Designing an antibody Fv against LYR motif-containing protein 2

The site on LYR motif-containing protein 2 from Agaricomycetes poses a problem of mixed chemistry. Its helices present aromatic and aliphatic side chains among acidic and basic ones, so a binder has to cover greasy surface while accommodating charges of both signs. Every structure and outcome here was computed, and none comes from a binding experiment.

Target sequence: MQELTLKHFILKQRVINLYRQAARACRTIPDRQTRRETLSWIRIEFERNRYIHDTAVIEDKLATGIRELRRSLPGMDFTSSSTRR

Starting Fv: VH: EVQLLESGGGLVQPGGSLRLSCAASGFTFSFYTMSWVRQAPGKGLEWVSSIEDYDGSTYYADSVKGRFTISRDNSKNTLYLQMNSLRAEDTAVYYCARGTDGSLFRSYGMDVWGQGTTVTVSS VL: QAVLTQPASLSASPGASASLTCTLRSGISVSKNNIYWYQQKPGSPPQYLLRYFNVYFKQQGSGVPSRFSGSKDASANAGILLISGLQSEDEADYYCMIGQGNKYVFGGGTKLTVL

In silico complex, binder last:
Amino acid sequence: MQELTLKHFILKQRVINLYRQAARACRTIPDRQTRRETLSWIRIEFERNRYIHDTAVIEDKLATGIRELRRSLPGMDFTSSSTRR
Amino acid sequence: EVQLLESGGGLVQPGGSLRLSCAASGFTFSFYTMSWVRQAPGKGLEWVSSIEDYDGSTYYADSVKGRFTISRDNSKNTLYLQMNSLRAEDTAVYYCARGTDGSLFRSYGMDVWGQGTTVTVSS
Amino acid sequence: QAVLTQPASLSASPGASASLTCTLRSGISVSKNNIYWYQQKPGSPPQYLLRYFNVYFKQQGSGVPSRFSGSKDASANAGILLISGLQSEDEADYYCMIGQGNKYVFGGGTKLTVL
């Protein structure tokens, strides 16, 4: 029980940090209207998922969200390289 | 390979009931929002109902609310639509559809569709 | 006062481009909505083509050729599906869709004829 509660706390902190990173990345969007629309949409998507408590579901959506934000937003701190050696 | 296969369609009289099933394979069924979409003969697409992946929340078009019930059994990878108090205007091909992958937190669109099952409501 | 309005038909020549519009009802802003596009050929189920929110958040469906693309016309409050390099197999019905609250709404569809 205590480990499960700690896991929920850690995962919720990761979600908050991902949102903050995405919001920060949106500042690099040059067009003001596009920047506003993008941030508004990201906020809505995070809010739609804020009440999920199943840790396996949270982990899955976090992985999906990280992948999509890195693919879509310039300014996400994307450092991974796919080297096939 | 990702597949959806509907069944349970048929001919039914007005006021009757019918239960549709959609068998899913090739993906982790419980991770996806699932939907029913219908198409009356010669007409366009109409969203009918959806059921969420995470909490099982259900949503219905106004035209079917109170008469149709969507449900899922994740242990059987199966989506259901219980249709009660059927009317002639419910006559359509009924498609099962999986939520799209690739939006921010799994899309609520529809990226994989079944072949459809035909429901005819006629006296 | 349909939520989404599409022209009933559109014709274009092979090799040309077709621009299919999906106009949102007054009071629903195209700028705040993902626009989903589907193709349906006779006797077949619909197939997902793409979704478009803006230049950053868009998605091509699996196996969908790059000659299909989405955009928006803010002044017309419309989503747009552009099909370039038209081929005979592009002759089909095309539907747009949006989420509205917890519900989904399809447009009436456009029959594209490639002559």

Numbering is sequential along each chain and follows no antibody scheme. Binder residues are marked heavy or light, and unmarked residues belong to the target.

In the starting model, heavy L104 and heavy F105 of CDR-H3 sat against E45 and F46, while light F53, light Y56 and light F57 of CDR-L2 covered a patch including I29, W41 and L73. Each candidate was compared with the parent sequence, meaning the best design up to that point.

1. Heavy G102P + heavy L104I + heavy R106E altered CDR-H3, where the glycine grazed E68, the leucine lay against W41, E45, F46 and L69, and the arginine formed a salt bridge with D60. The candidate ranked worse. The proline's backbone hydrogen-bonded to T64 and the isoleucine moved toward N49 and K61, but the glutamate only brushed E45. Placing an acid near that acidic residue may have been the cost.

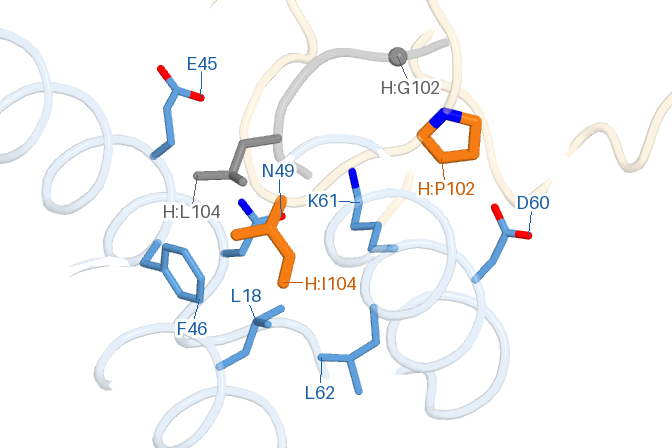
Heavy L104I and heavy G102P near F46, N49 and K61, with old side chains in gray (overlaid on the new pose), new ones in orange and target residues in blue. The close-ups each come from a single predicted structure, whose polar contacts are dashed; the description keeps to bonds found in a majority of the models.

2. Heavy D53I + heavy Y108A + light F53E replaced, respectively, a salt bridge to K61, a contact with R48 and a ring resting on E37 and W41. A predicted loss followed. The isoleucine hardly reached V57 and K61, and the alanine made no stable contact. The glutamate hydrogen-bonded to W41, but probably suited a spot beside E37 less well than the ring had.

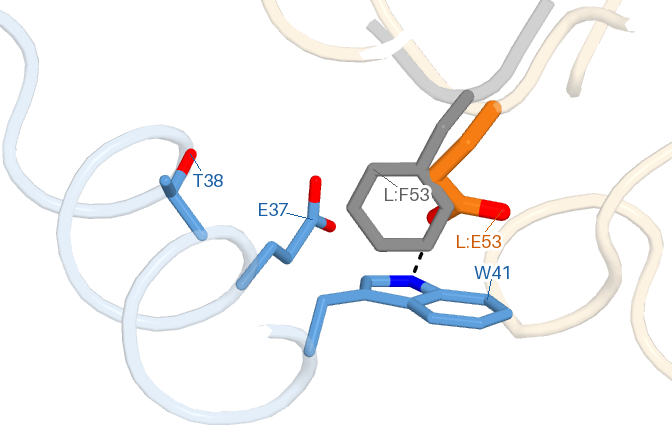
Light F53E with E37, T38 and W41.

3. In heavy T33V + heavy G99D + heavy R106H, only the arginine had a steady partner, D60. By the model, this candidate was far less likely to bind. It could not be placed reliably on the target, so no contacts explain the result.

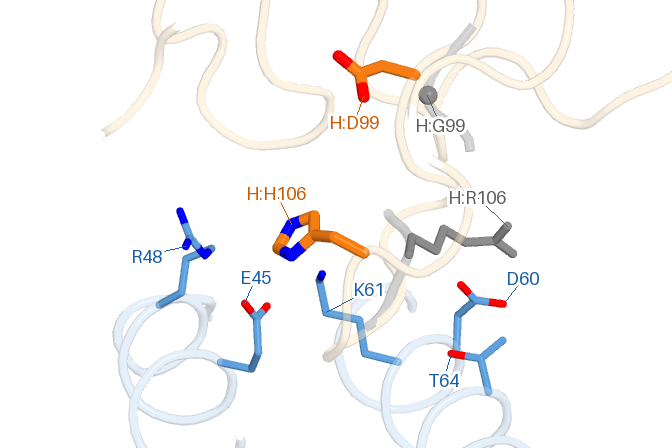
Heavy R106H and heavy G99D with E45, R48, D60, K61 and T64.

4. Heavy D53S + heavy G102P + heavy L104I removed the salt bridge to K61 and again replaced the glycine near E68 and the leucine on W41 and F46. It ranked better and became the parent sequence. The serine had no stable contact, and the proline's backbone bonded to T64. The isoleucine nestled against F46, K61 and G65, with backbone hydrogen bonds to R48 and N49, while heavy R106 now lay along R48. Proline and a β-branched residue both restrict the backbone and may have stabilized this arrangement. The difference from candidate 1 could reflect the retained arginine, the new serine or both.

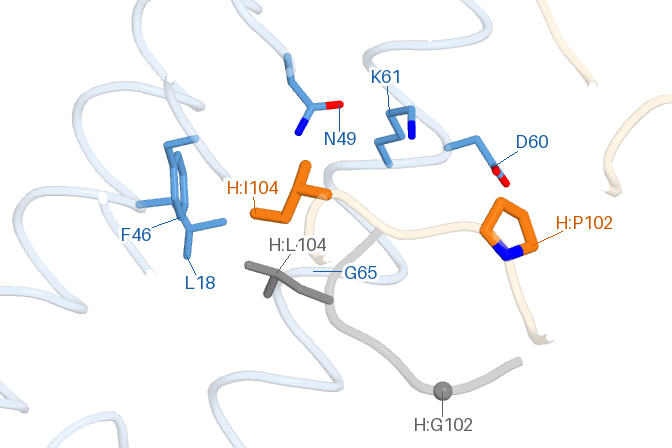
Heavy L104I and heavy G102P near F46, N49, K61 and G65, with the old binder overlaid on the new pose.

5. Heavy R106E + light I28L + light N102D changed the arginine, which lay on R48 and bonded to E45 through its backbone, and two residues without steady contacts. The combination was expected to reduce affinity. The glutamate only skimmed E45, although heavy S107 and heavy Y108 gained hydrogen bonds to R48. The arginine's packing may have been worth more than relief from its like-charge approach to R48.

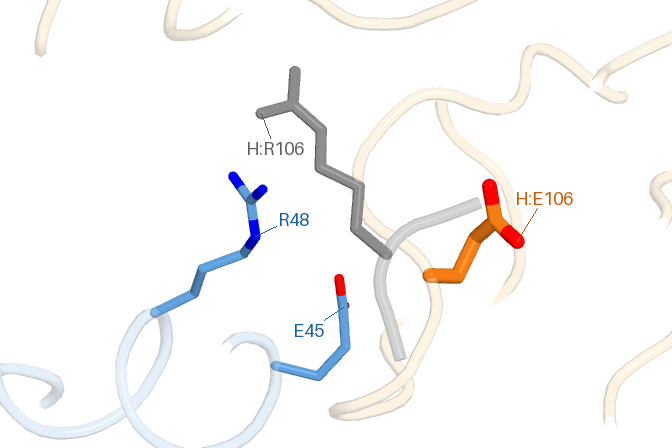
Heavy R106E with E45 and R48.

6. Heavy D101I + light N34M + light K103R involved residues with no steady contacts, apart from the asparagine's faint touch on W41. The predicted loss was large. The isoleucine reached T64 and the methionine pressed on W41, but light Y56 lost P74 and its bond to S72, and heavy R106 stopped packing against R48. Added bulk beside W41 may have displaced CDR-L2.

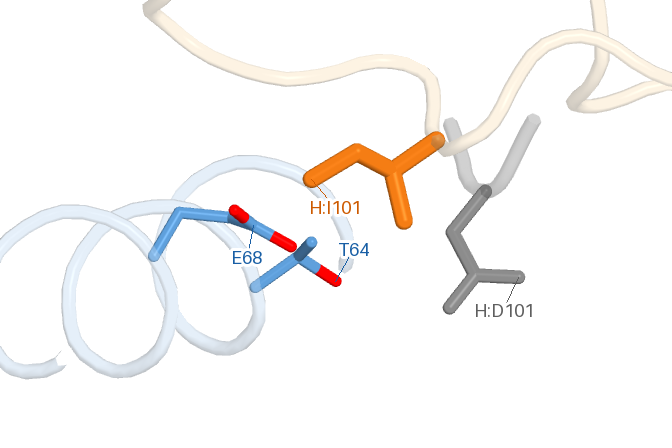
Heavy D101I with T64 and E68.

7. Heavy T33D + heavy G109I + light G101D replaced three residues that had no stable hold on the target. The ranking was essentially unchanged, and the parent sequence stayed. None of the new side chains engaged. Changes elsewhere may have cancelled out, as heavy R106 gained a salt bridge to E68 while CDR-H3 lost backbone bonds to E45, N49 and K61.

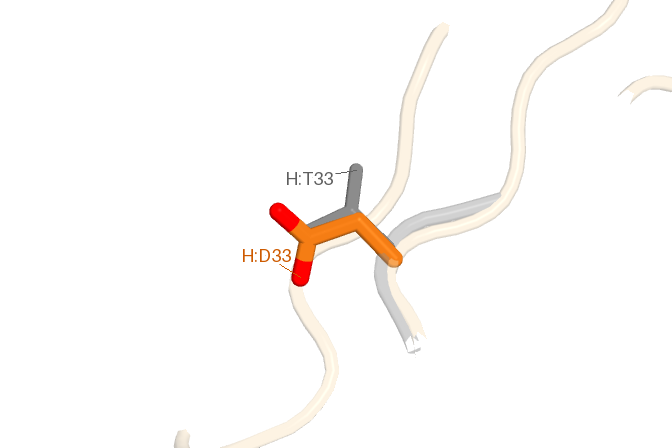
Heavy T33D, with the old binder overlaid on the new pose and no target residue close enough to draw.

8. Heavy P102H + heavy F105W + light F53V changed the proline bonded to T64, the ring lodged among W41, I42, E45, F46, E68 and L69, and the ring on E37 and W41. This candidate ranked far worse. The pose shifted: the histidine's backbone bonded to K61 and the tryptophan sat on E68, L69 and S72, though the valine kept both partners. The indole was plausibly too large for the phenylalanine's niche.

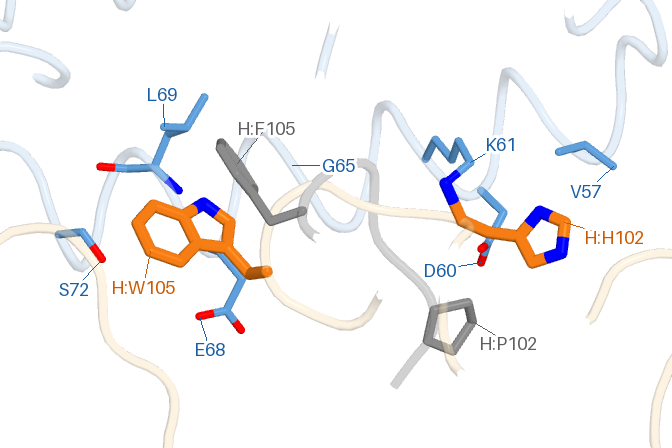
Heavy F105W and heavy P102H with K61, G65, E68, L69 and S72.

9. With heavy Y54G + heavy I104L + light G101D, the outgoing tyrosine had touched I52 and V57, the isoleucine F46, K61 and G65, and the glycine nothing steadily. The model made binding less likely. The tyrosine's contacts vanished, and the leucine settled on F46 and N49 without the backbone bond to R48. Either loss could account for the decline.

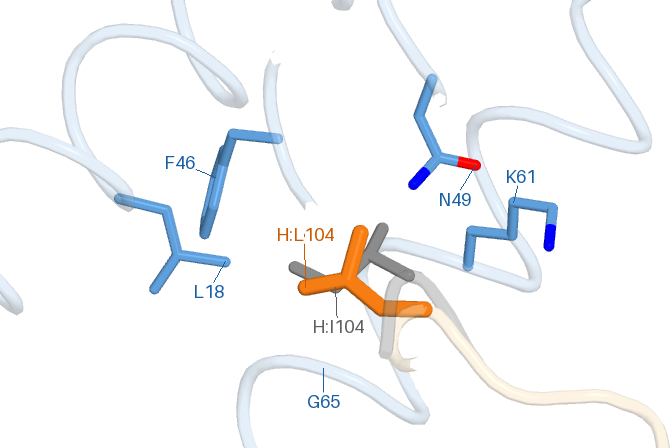
Heavy I104L with L18, F46, N49, K61 and G65.

10. Light S31G + light F53H + light F57P replaced a serine grazing E37, the ring on E37 and W41, and a ring surrounded by T38, W41, I42, L69, S72 and L73. The result was a large predicted loss. No dependable pose emerged, but proline would be expected to remove broad aromatic packing and could distort CDR-L2.

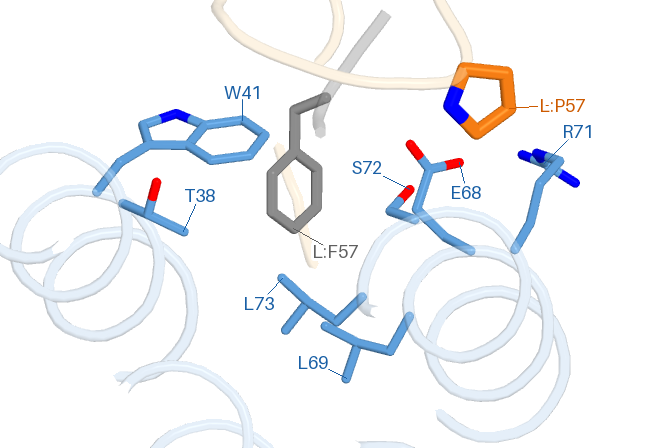
Light F57P, overlaid on the earlier pose, near T38, W41, L69 and L73.

11. Heavy P102G + heavy I104L + light N34M reverted the residues contacting T64 and F46 and replaced the asparagine at the edge of W41. It was expected to reduce affinity sharply. The glycine kept the T64 bond, the leucine reached V15 and L62, and the methionine lay on W41. Meanwhile heavy F105 lost W41 and light F57 lost L69, suggesting crowding by the methionine, a looser CDR-H3 or both.

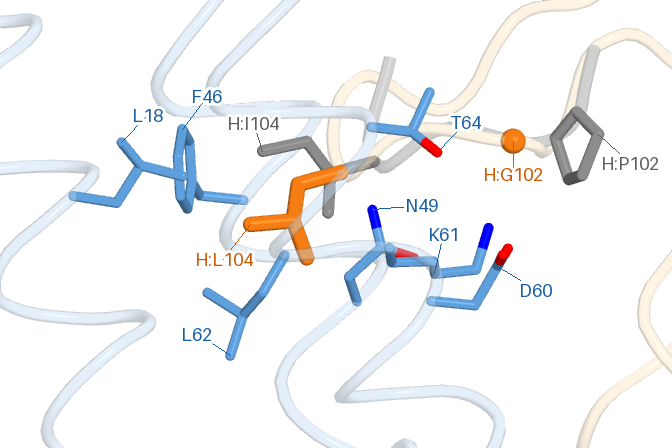
Heavy I104L and heavy P102G with F46, N49, K61, L62 and T64.

12. Heavy Y54F + heavy R106M + light Y56E altered a tyrosine on I52 and V57, the arginine on R48, and a tyrosine covering I29, T34 and P74. Binding became far less likely, by the model. Without a trustworthy pose the cause is uncertain, although a carboxylate seems a poor match for nonpolar I29 and P74.

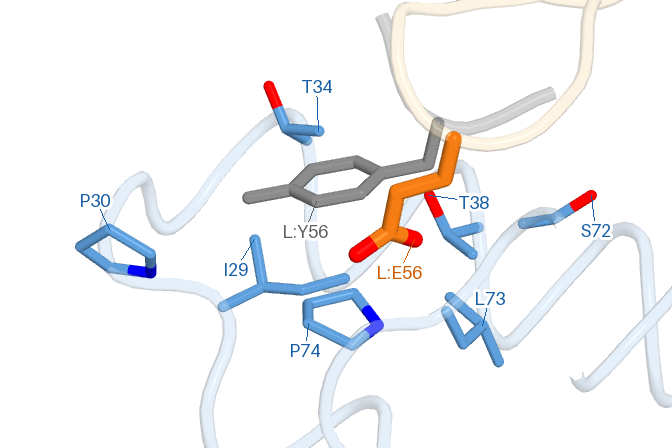
Light Y56E, overlaid on the earlier pose, near I29, T34, S72 and P74.

13. Heavy T33D + heavy D101I + light Y104R changed three residues lacking steady target contacts. It was expected to enhance affinity greatly and became the parent sequence. Only the isoleucine touched the target, resting on T64, whose methyl group suits a nonpolar neighbor. Heavy P102 also gained packing against K61 and heavy F105 against G65, while heavy Y54 left I52 and light Y56 lost its S72 bond. A better-seated CDR-H3 is a plausible reason, but no single substitution earns the credit: heavy D101I had also appeared in candidate 6, and heavy T33D in candidate 7.

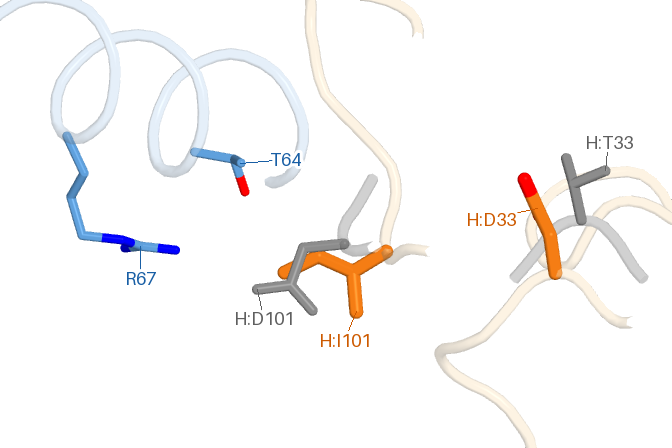
Heavy D101I and heavy T33D with T64 and R67.

14. Heavy D55G + heavy I101G + light N34H replaced an aspartate without a steady partner, the isoleucine on T64 and the asparagine skimming W41. It ranked far worse. Neither glycine held the target, the histidine leaned on W41, and neighboring CDR-H3 residues lost packing against K61, T64 and I42. A more flexible loop and extra bulk at W41 are both possible causes.

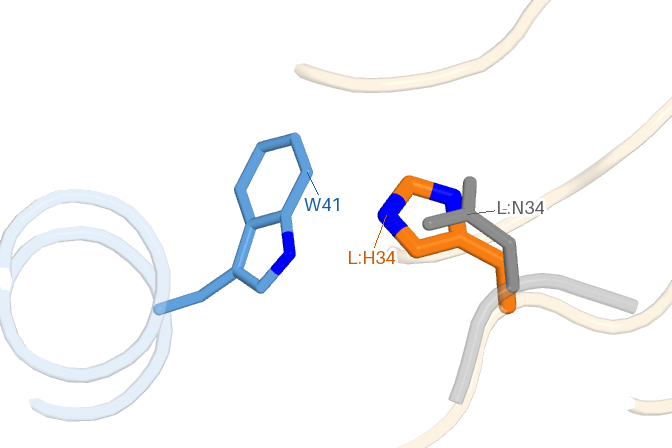
Light N34H with W41.

15. Heavy I101P + heavy I104L + heavy R106Q changed the side chains lying on T64, on F46, K61 and L62, and on R48. A large loss was predicted. The proline made no stable contact and the leucine traded L62 for N49 and G65, while the glutamine preserved the E45 and R48 contacts. Heavy S103 also left T64, so poorer packing along that helix may be responsible.

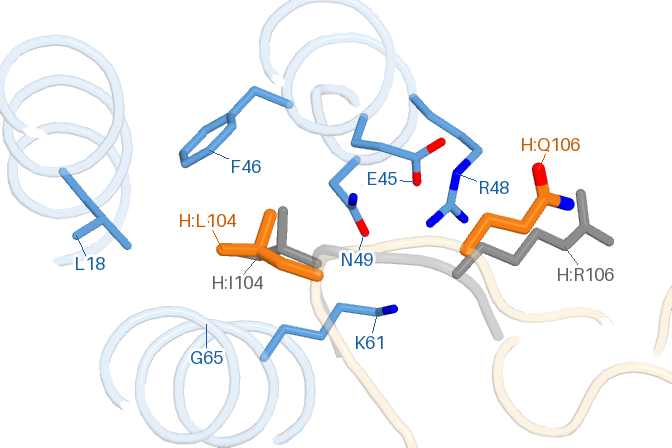
Heavy I104L and heavy R106Q with E45, F46, R48, N49 and K61.

16. Heavy S103V + light N54G + light F57Y affected a contact with T64, a hydrogen bond to T38 and the ring enclosed by W41, I42, L69 and L73. The model rated this candidate far less likely to bind. Its placement was too uncertain to interpret, though losing the hydrogen bond or burying a hydroxyl among nonpolar residues could each be costly.

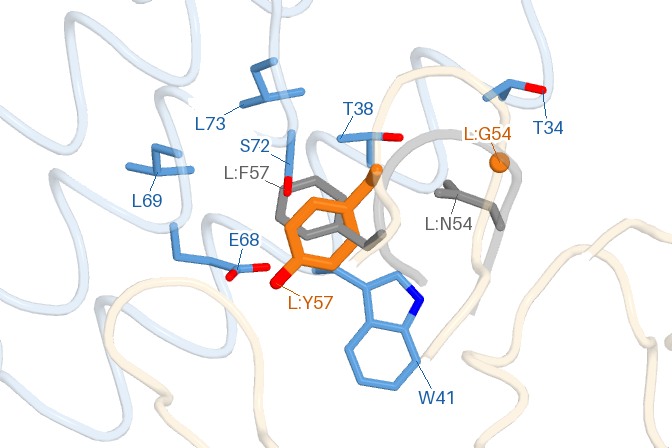
Light F57Y and light N54G with T38, W41, L69, S72 and L73.

17. In heavy D33T + heavy I104L + heavy R106S, the aspartate had no steady partner, the isoleucine touched F46, K61 and L62, and the arginine engaged E45 and R48. Predicted affinity fell steeply. The threonine stayed clear, the leucine lacked L62 and both backbone bonds, and the serine scarcely reached E45. Heavy Y108 took up R48, apparently without making up for those losses.

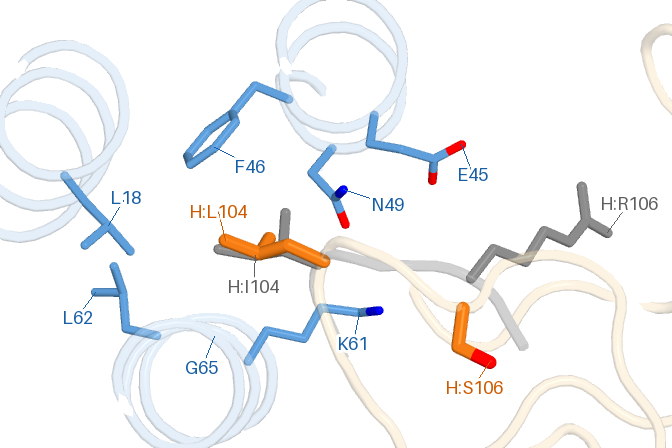
Heavy I104L and heavy R106S with E45, F46, N49, K61 and L62.

18. Heavy I104L + heavy F105Y + light Y56L replaced that same isoleucine, the ring spanning W41, I42, E45, G65, E68 and L69, and the tyrosine on I29, T34, L73 and P74. It ranked far worse. Heavy L104 reached L18 but lost L62 and the R48 bond. Heavy Y105 gave up I42, G65 and L69, and light L56 gave up L73 and P74. Together, these modest substitutions probably left too much hydrophobic surface uncovered.

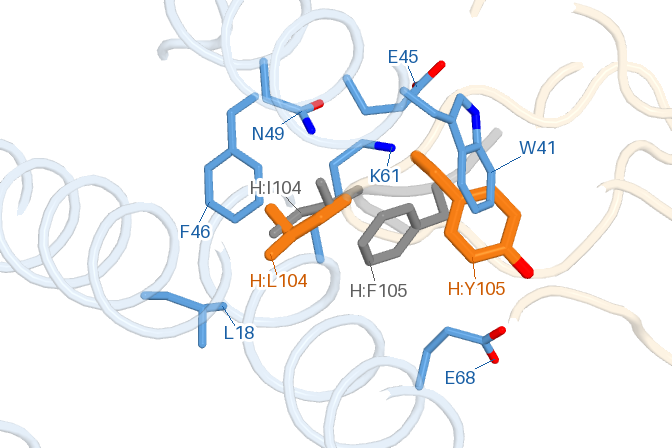
Heavy I104L and heavy F105Y with L18, W41, E45, F46 and E68.

The best design overall was candidate 13, which ranked far better than the start and had a confidently predicted interface. It carried heavy T33D + heavy D53S + heavy D101I + heavy G102P + heavy L104I + light Y104R.

Final Fv: VH: EVQLLESGGGLVQPGGSLRLSCAASGFTFSFYDMSWVRQAPGKGLEWVSSIESYDGSTYYADSVKGRFTISRDNSKNTLYLQMNSLRAEDTAVYYCARGTIPSIFRSYGMDVWGQGTTVTVSS VL: QAVLTQPASLSASPGASASLTCTLRSGISVSKNNIYWYQQKPGSPPQYLLRYFNVYFKQQGSGVPSRFSGSKDASANAGILLISGLQSEDEADYYCMIGQGNKRVFGGGTKLTVL

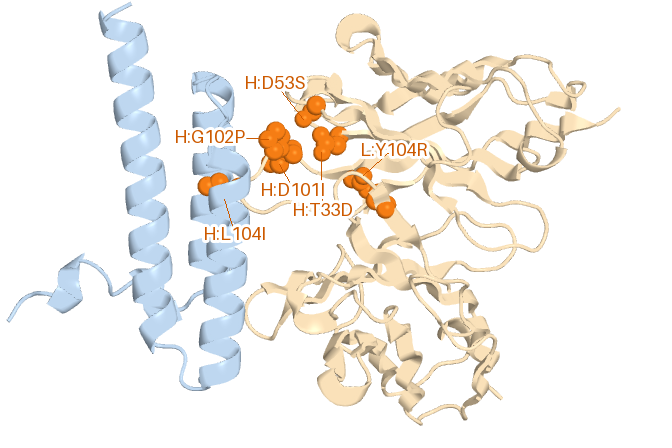
The whole final complex, with the target in pale blue, the binder in pale orange and side chains that differ from the start as orange spheres.

The predictions favor a binder that covers W41, I42 and L69 with two phenylalanines, heavy F105 and light F57. Around them, they favor aromatic rings at light 53 (on E37 and W41) and light 56 (on I29 and P74), a hydrogen-bonding side chain at light 54 for T38, and light R51 paired with E68. In CDR-H3, the preferred pattern is a nonpolar heavy I101 on T64, a rigid heavy P102, a small heavy S103, a β-branched heavy I104 against F46 and L62, and a long heavy R106 along R48.

They disfavor acids at heavy 106, light 53 and light 56, larger or hydroxylated rings in place of the two central phenylalanines, extra bulk at light 34, and a return to leucine at heavy 104. Because every candidate combined three substitutions, these preferences are inferred from combinations, and none was shown in isolation.